The target is a bacterial VOC domain-containing protein.

Target sequence: MFDHVKFGVSDFAASKAFFVKALEPLGVVVVGEGVPTYGVELCQKDGTVSLILYQTDEKPAHLHIAFVAENRQQVDDFHRLAMEAGAKDNGAPGLRPKYHANYYAAFVIGPDGHNVELVCHKPA

Starting minibinder sequence: QEQVFYDEESGLWVRITFDPRRNTISVAFSRSEDGPLQLELTFNVARVLAEGETIEDLVDEARRMLQN

The two are predicted to dock like this:
């Protein structure tokens, strides 16, 4: 388990807006920001820096980034908000028993083709 | 304090950095040895030690985030 992740994006303003909106159910807020090449830090209210994204000229690698939710409602809200923000559906909220009995997750394809997931591991 | 090598599995350069002020280890991937980062993950050293993870485990975790 990592403390935070940093990655490059092709359109800083669009990616910032997307992640701020999509991750709102987790209580993610901007905690620091500089020029686009320095980037923006997005953190959960009761945690450390979770996500750093910055403007780069290189084609970004496609990533699979998963965030842990405290309840299934947060997973549902994430999927709705991400779709409203223009993401492509990549897996509607629901159980994924092949991982484990309580694995409740949703997936979207966000800016730069990143596969963004929220998962709740707690029982309903 | 710093290790740099070419990771044949991902086809990317890997830079591992220990930050004693923050007590963190970072794993960064790039297309060239000294070029811009594609991905950087930062791990808390206390957590790494508590979980018994190796540097290779951290690189594996970071590599799993990369998609073809």

All structures and effects on binding described here are computed, not measured.

The first step mutates the binder from L to Y at position 39 and from E to R at position 40, both in its fourth strand. In the starting design, which serves as the reference until bettered, L39 rests against target L63 and E40 pairs its backbone with target K6. The calculation disfavors the variant and finds no reliable binding mode. Tyrosine may be too large for the space beside L63, or arginine may be repelled by K6.

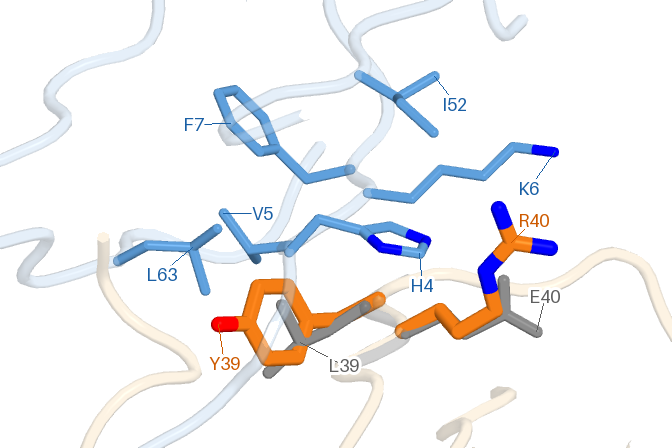
L to Y at 39 and E to R at 40, overlaid on the reference near target K6 and L63, with old side chains gray, new ones orange and target residues blue. Each close-up shows one of several predicted models, with close polar atoms joined by dashes; the text follows the consensus of the predictions, so the two can differ.

The next step changes E to P at position 40 and F to Y at position 43, where the binder's ring lies against target M1 and F2. This pair is predicted to diminish binding, and the complex is left uncertain. Proline lacks an amide hydrogen and could disrupt the strand pairing at K6, while tyrosine brings a hydroxyl into a nonpolar contact.

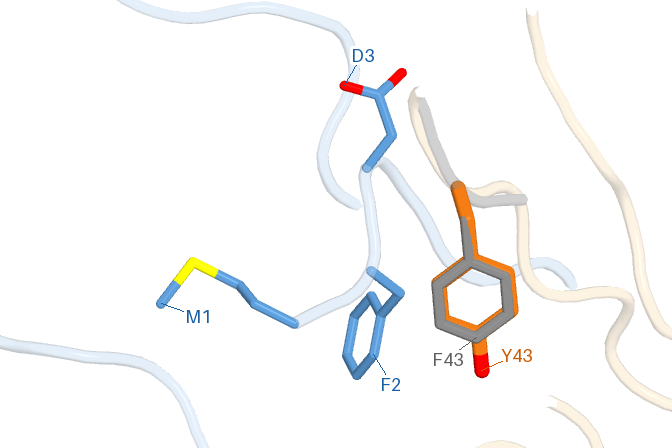
F to Y at 43, overlaid on the reference beside target M1, F2 and D3.

Two peripheral binder residues follow, with N to Y at position 44 and N to R at position 68. N44, in the fourth strand, only grazes target D3, and the terminal N68 brushes target H62. The mutations are expected to hurt. No dependable complex emerges, and such faint original contacts do not explain why.

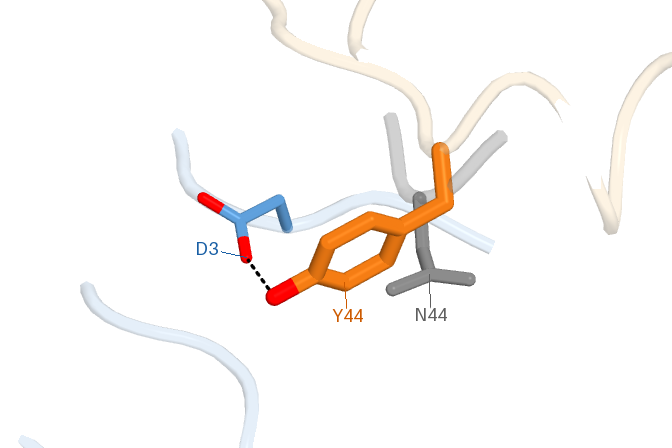
N to Y at 44, with target D3.

In the binder loop before the fourth strand, P becomes Q at position 36 and L becomes P at position 37. P36 leans on target E58, and the backbone of L37 hydrogen-bonds to target Y54. Predicted binding is essentially unchanged, so the reference stays. Q36 hydrogen-bonds to target T56 and P37 keeps the bond to Y54, while binder Q38 and E40 settle against target P60 and K6, respectively. These gains may simply offset the lost contact between P36 and E58.

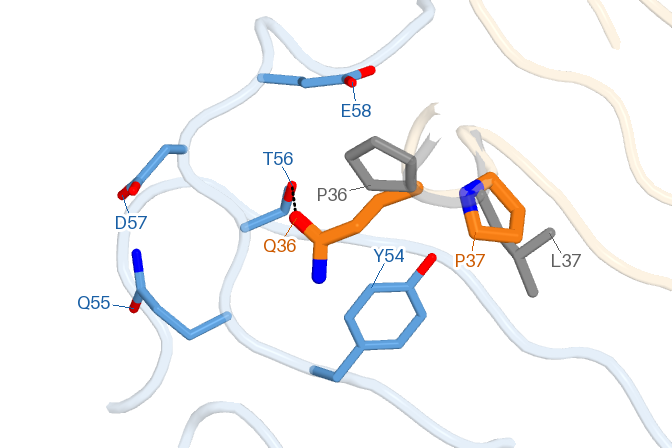
P to Q at 36 and L to P at 37, near target Y54, T56 and E58.

The fourth strand is then mutated from E to A at position 40 and from L to Y at position 41. Binder E40 pairs with target K6, and L41 nestles against target F2 and V5. The variant is disfavored by the calculation, which cannot place it with confidence. A polar-tipped ring may fit poorly where leucine sat, and alanine gives up both strand propensity and a charge complementary to K6.

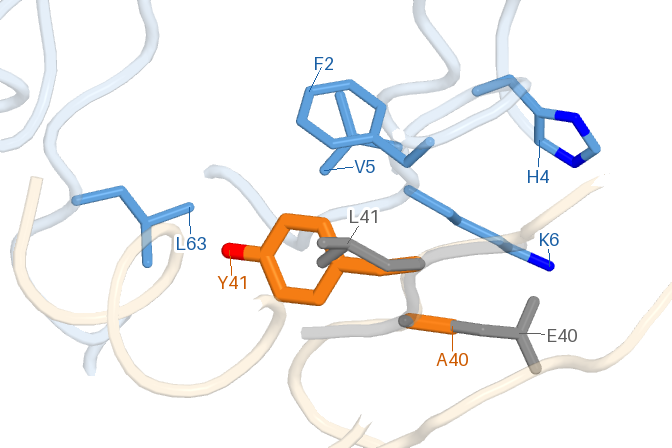
L to Y at 41 and E to A at 40, overlaid on the reference near target F2, V5 and K6.

E to A at position 40 recurs, now with R to Y at position 47 and E to Q at position 61. Besides the partner of target K6, this alters binder R47 in the first helix, which skims target M1, and E61 in the second, which skims M1 and F2. The combination is predicted to diminish binding and yields no trustworthy structure. Every variant lacking E40 has been disfavored, suggesting that its side chain matters, although it is never mutated alone.

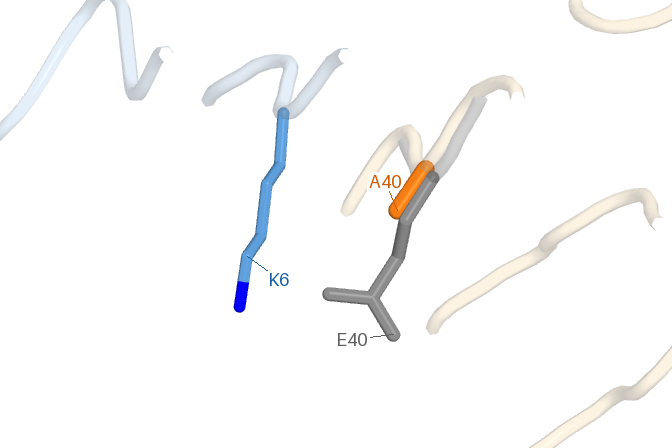
E to A at 40, overlaid on the reference beside target K6.

The following step makes S to R at position 32 and F to W at position 43. Binder S32 is a loop residue without a stable target contact, whereas F43 touches target M1 and F2. The calculation favors this variant, and it becomes the reference. R32 forms a salt bridge with target E58 as binder R31 loses its own, and W43 lies against F2. Nearby, binder N44 gains a backbone hydrogen bond to target D3, R47 forms a salt bridge with D3, and Q38 closes on target A61. The larger ring may reseat the end of the strand, but its contribution cannot be separated from the arginine's.

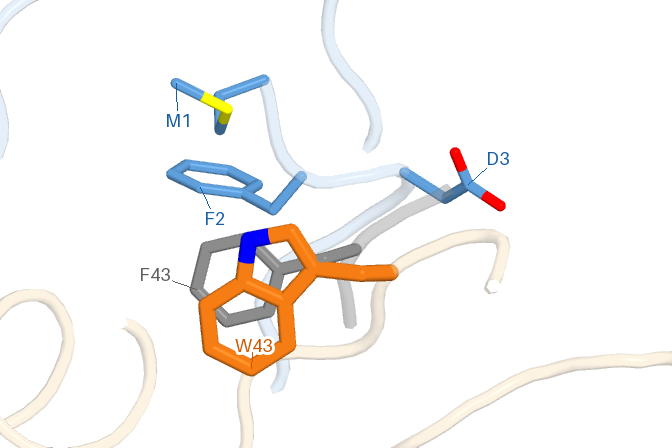
F to W at 43, with target M1, F2 and D3.

The binder loop next receives D to G at position 34 and L to V at position 37. D34 has no lasting contact with the target, and L37 bonds through its backbone to target Y54. The pair is expected to help, and both mutations are carried forward. V37 retains the hydrogen bond and adds side-chain contact with Y54. G34 makes no steady contact, but it might ease the turn or remove an unwelcome charge from a loop that approaches target E58.

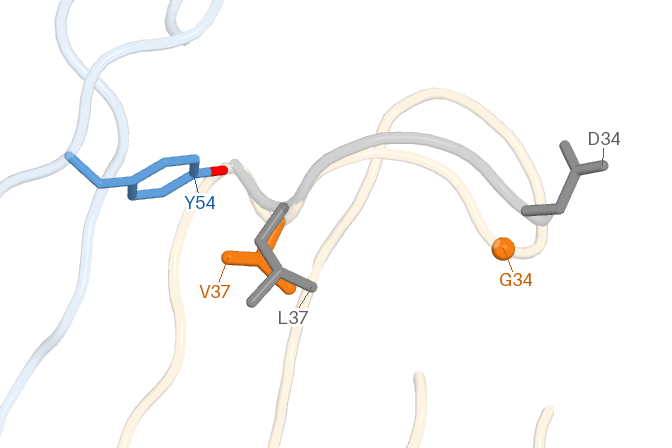
L to V at 37 and D to G at 34, with target Y54.

Another step combines E to R at position 9 with M to N at position 65. Binder E9 sits in a loop with no regular target partner. M65, in the second helix, pairs its backbone with target H64 and lays its side chain on target I65. The mutations are predicted to diminish binding sharply, leaving no credible arrangement of the chains. The likelier cause is asparagine, which is short and polar and would cover isoleucine poorly.

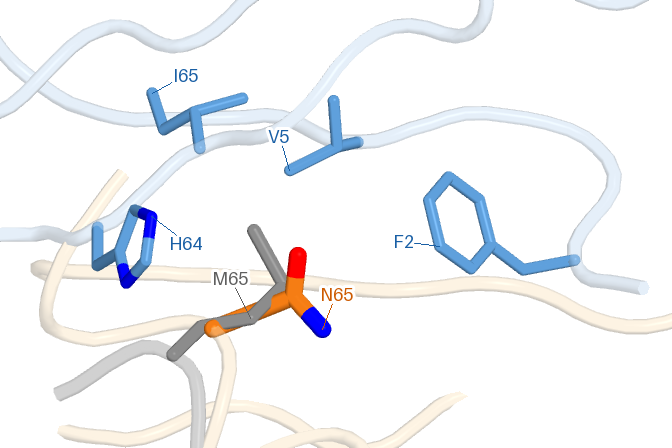
M to N at 65, overlaid on the reference near target H64 and I65.

L to Y at position 39 is then joined by E to K at position 61 and L to T at position 66. Binder L39 contacts target L63, E61 grazes target F2, and L66 lightly meets target A61, H62 and L63. The calculation strongly disfavors the result and gives no reliable complex. Both variants carrying Y39 have lost ground, consistent with crowding at L63, though the accompanying mutations could also be responsible.

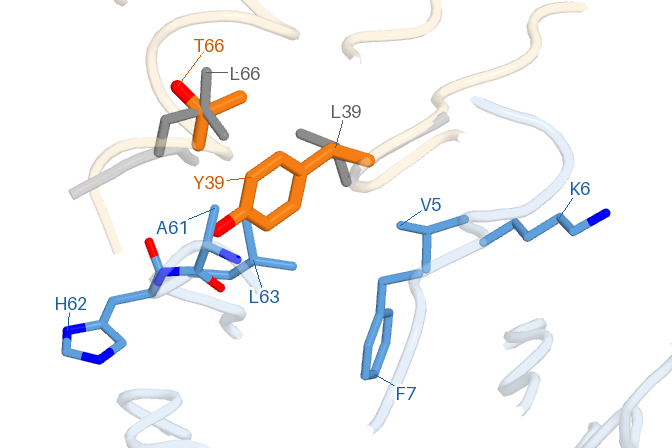
L to Y at 39 and L to T at 66, overlaid on the reference near target A61, H62 and L63.

The binder's helices each take a mutation, E to F at position 51 and E to F at position 61. E51 hydrogen-bonds to the backbone of target M1, while E61 only just reaches target F2. This is expected to hurt considerably, and the binder's placement becomes uncertain. Phenylalanine cannot supply the hydrogen bond, and bulky rings may obstruct the approach of the target's N-terminus.

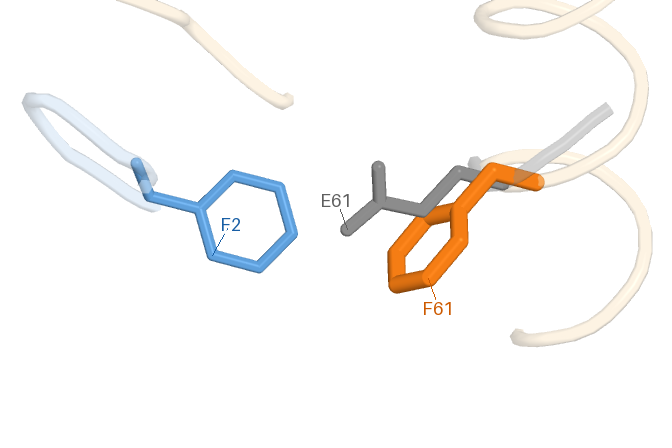
E to F at 61, with target F2.

Next come Q to G at position 1 and V to P at position 37. Binder Q1 begins the first strand and holds no steady target contact, whereas V37 both hydrogen-bonds to target Y54 and rests on it. The variant is heavily disfavored by the calculation, with no convincing binding mode. Proline was tolerated here alongside Q36, so it is not excluded outright. The altered loop may accommodate it less well, or glycine may loosen the first strand.

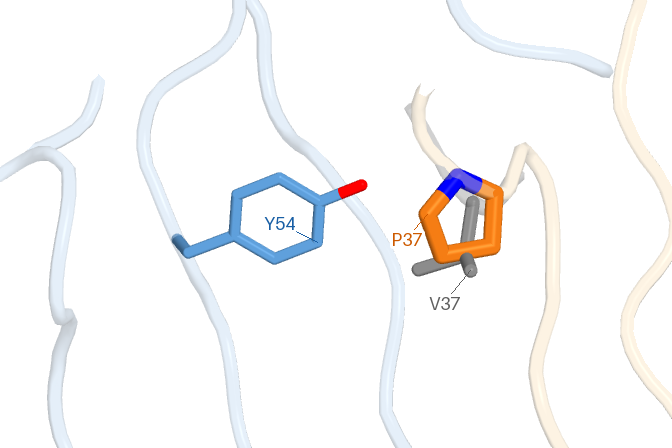
V to P at 37, overlaid on the target's surface at Y54.

A further step changes L to M at position 12, a binder residue in the second strand with no stable target contact, and V to I at position 37, against target Y54. Together they are predicted to boost binding, and the variant becomes the reference. M12 just reaches target A61, and I37 keeps the backbone bond to Y54 but loses the side-chain contact that valine made. The contacts offer no clear explanation for the gain.

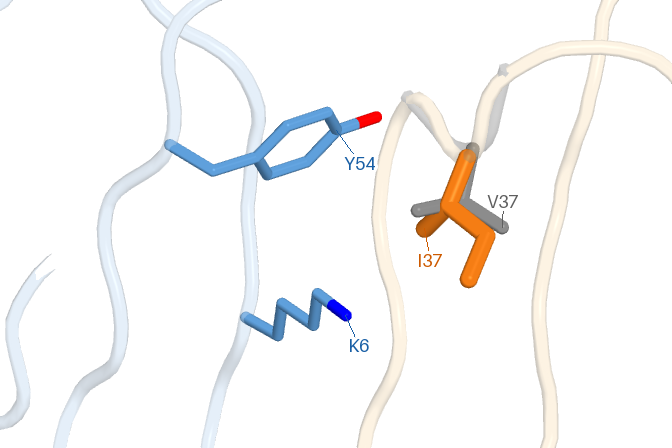
V to I at 37, with target K6 and Y54.

I reverts to V at position 37, together with E to A at position 51 and M to N at position 65. In the reference, binder I37 bonds to target Y54, E51 brushes target M1, and M65 engages target H64 and I65. A large loss of binding is predicted, and no complex can be modelled with confidence. Valine served in an earlier reference, whereas N65 has twice accompanied a steep decline, so suspicion falls mainly on removing methionine.

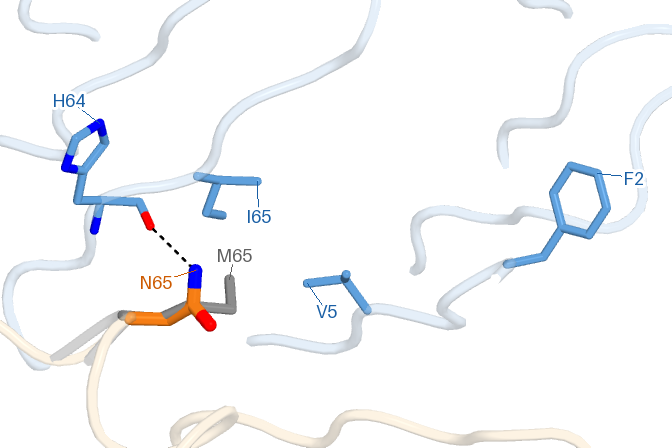
M to N at 65, near target F2, V5, H64 and I65.

The binder is then mutated from I to V at position 16, L to R at position 49 and I to V at position 55. These residues lie in the second strand, first helix and second helix, respectively, and none consistently touches the target. The set is favored by the calculation and passes into the reference. The new residues make no steady target contact either, so any benefit is presumably indirect, perhaps through the binder's own packing or surface charge.

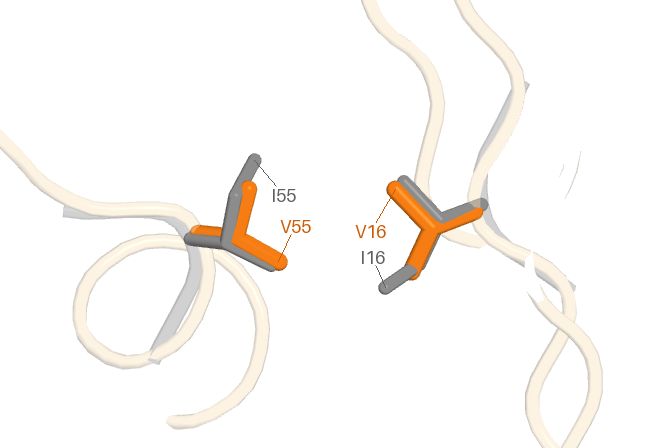
I to V at 16 and I to V at 55, with no target residue close enough to be drawn.

The next variant carries R to I at position 31, L to I at position 41 and E to S at position 51. Binder R31 lies along target E58 and hydrogen-bonds to the backbone of target K59, L41 meets target F2 and V5, and E51 grazes target M1. These mutations are expected to hurt substantially and are not retained. I31 still touches E58 but cannot bond to K59, I41 keeps F2 but loses V5, and S51 has no steady contact. Isoleucine branches closer to the backbone than leucine, which may explain the poorer reach at 41, although the losses cannot be weighed separately.

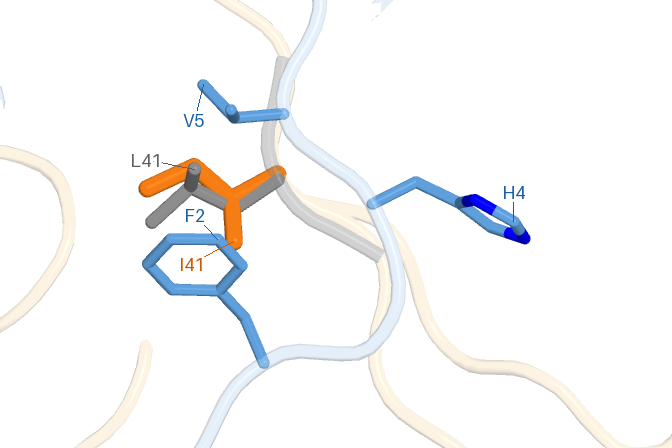
L to I at 41, with target F2, H4 and V5.

The best design overall is therefore the reference that acquired V16, R49 and V55, and it also carries M12, R32, G34, I37 and W43. Its interface is predicted with confidence, and the calculation strongly favors it over the start.

Final sequence: QEQVFYDEESGMWVRVTFDPRRNTISVAFSRREGGPIQLELTWNVARVRAEGETVEDLVDEARRMLQN

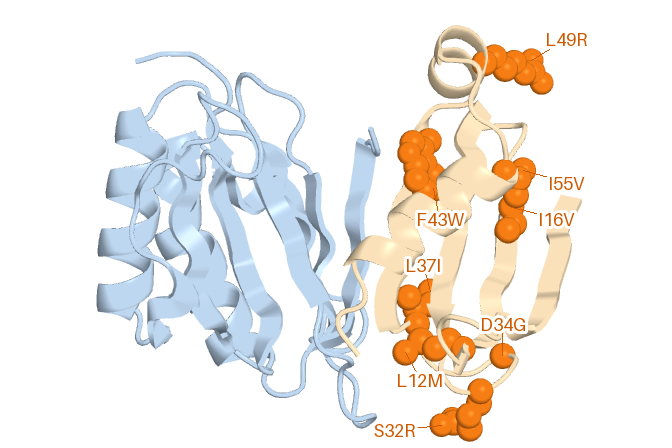
The final complex, with the target pale blue, the binder pale orange and side chains that differ from the start as orange spheres.

For this target, the predictions favor a binder strand that pairs with target D3, H4 and K6 through positions 40 and 42, with a further backbone bond to D3 from position 44. Along it they favor glutamate at 40, leucine at 39 against target L63, leucine at 41 against target F2 and V5, and tryptophan at 43 against F2. A second backbone pairing joins binder M65 and Q67 to target H64 and H62, with the nonpolar methionine covering target I65.

Around this core, the favored design offers arginines at 32 and 47 to target E58 and D3, while binder R31 and Q38 hydrogen-bond to the target loop around K59. Position 37 holds target Y54 through its backbone and does well with valine or isoleucine. The predictions argue against tyrosine at 39 or 41, replacing E40, asparagine at 65, aromatic rings at both 51 and 61, and isoleucine at both 31 and 41. Because every step combines mutations, these preferences remain inferences about the individual residues.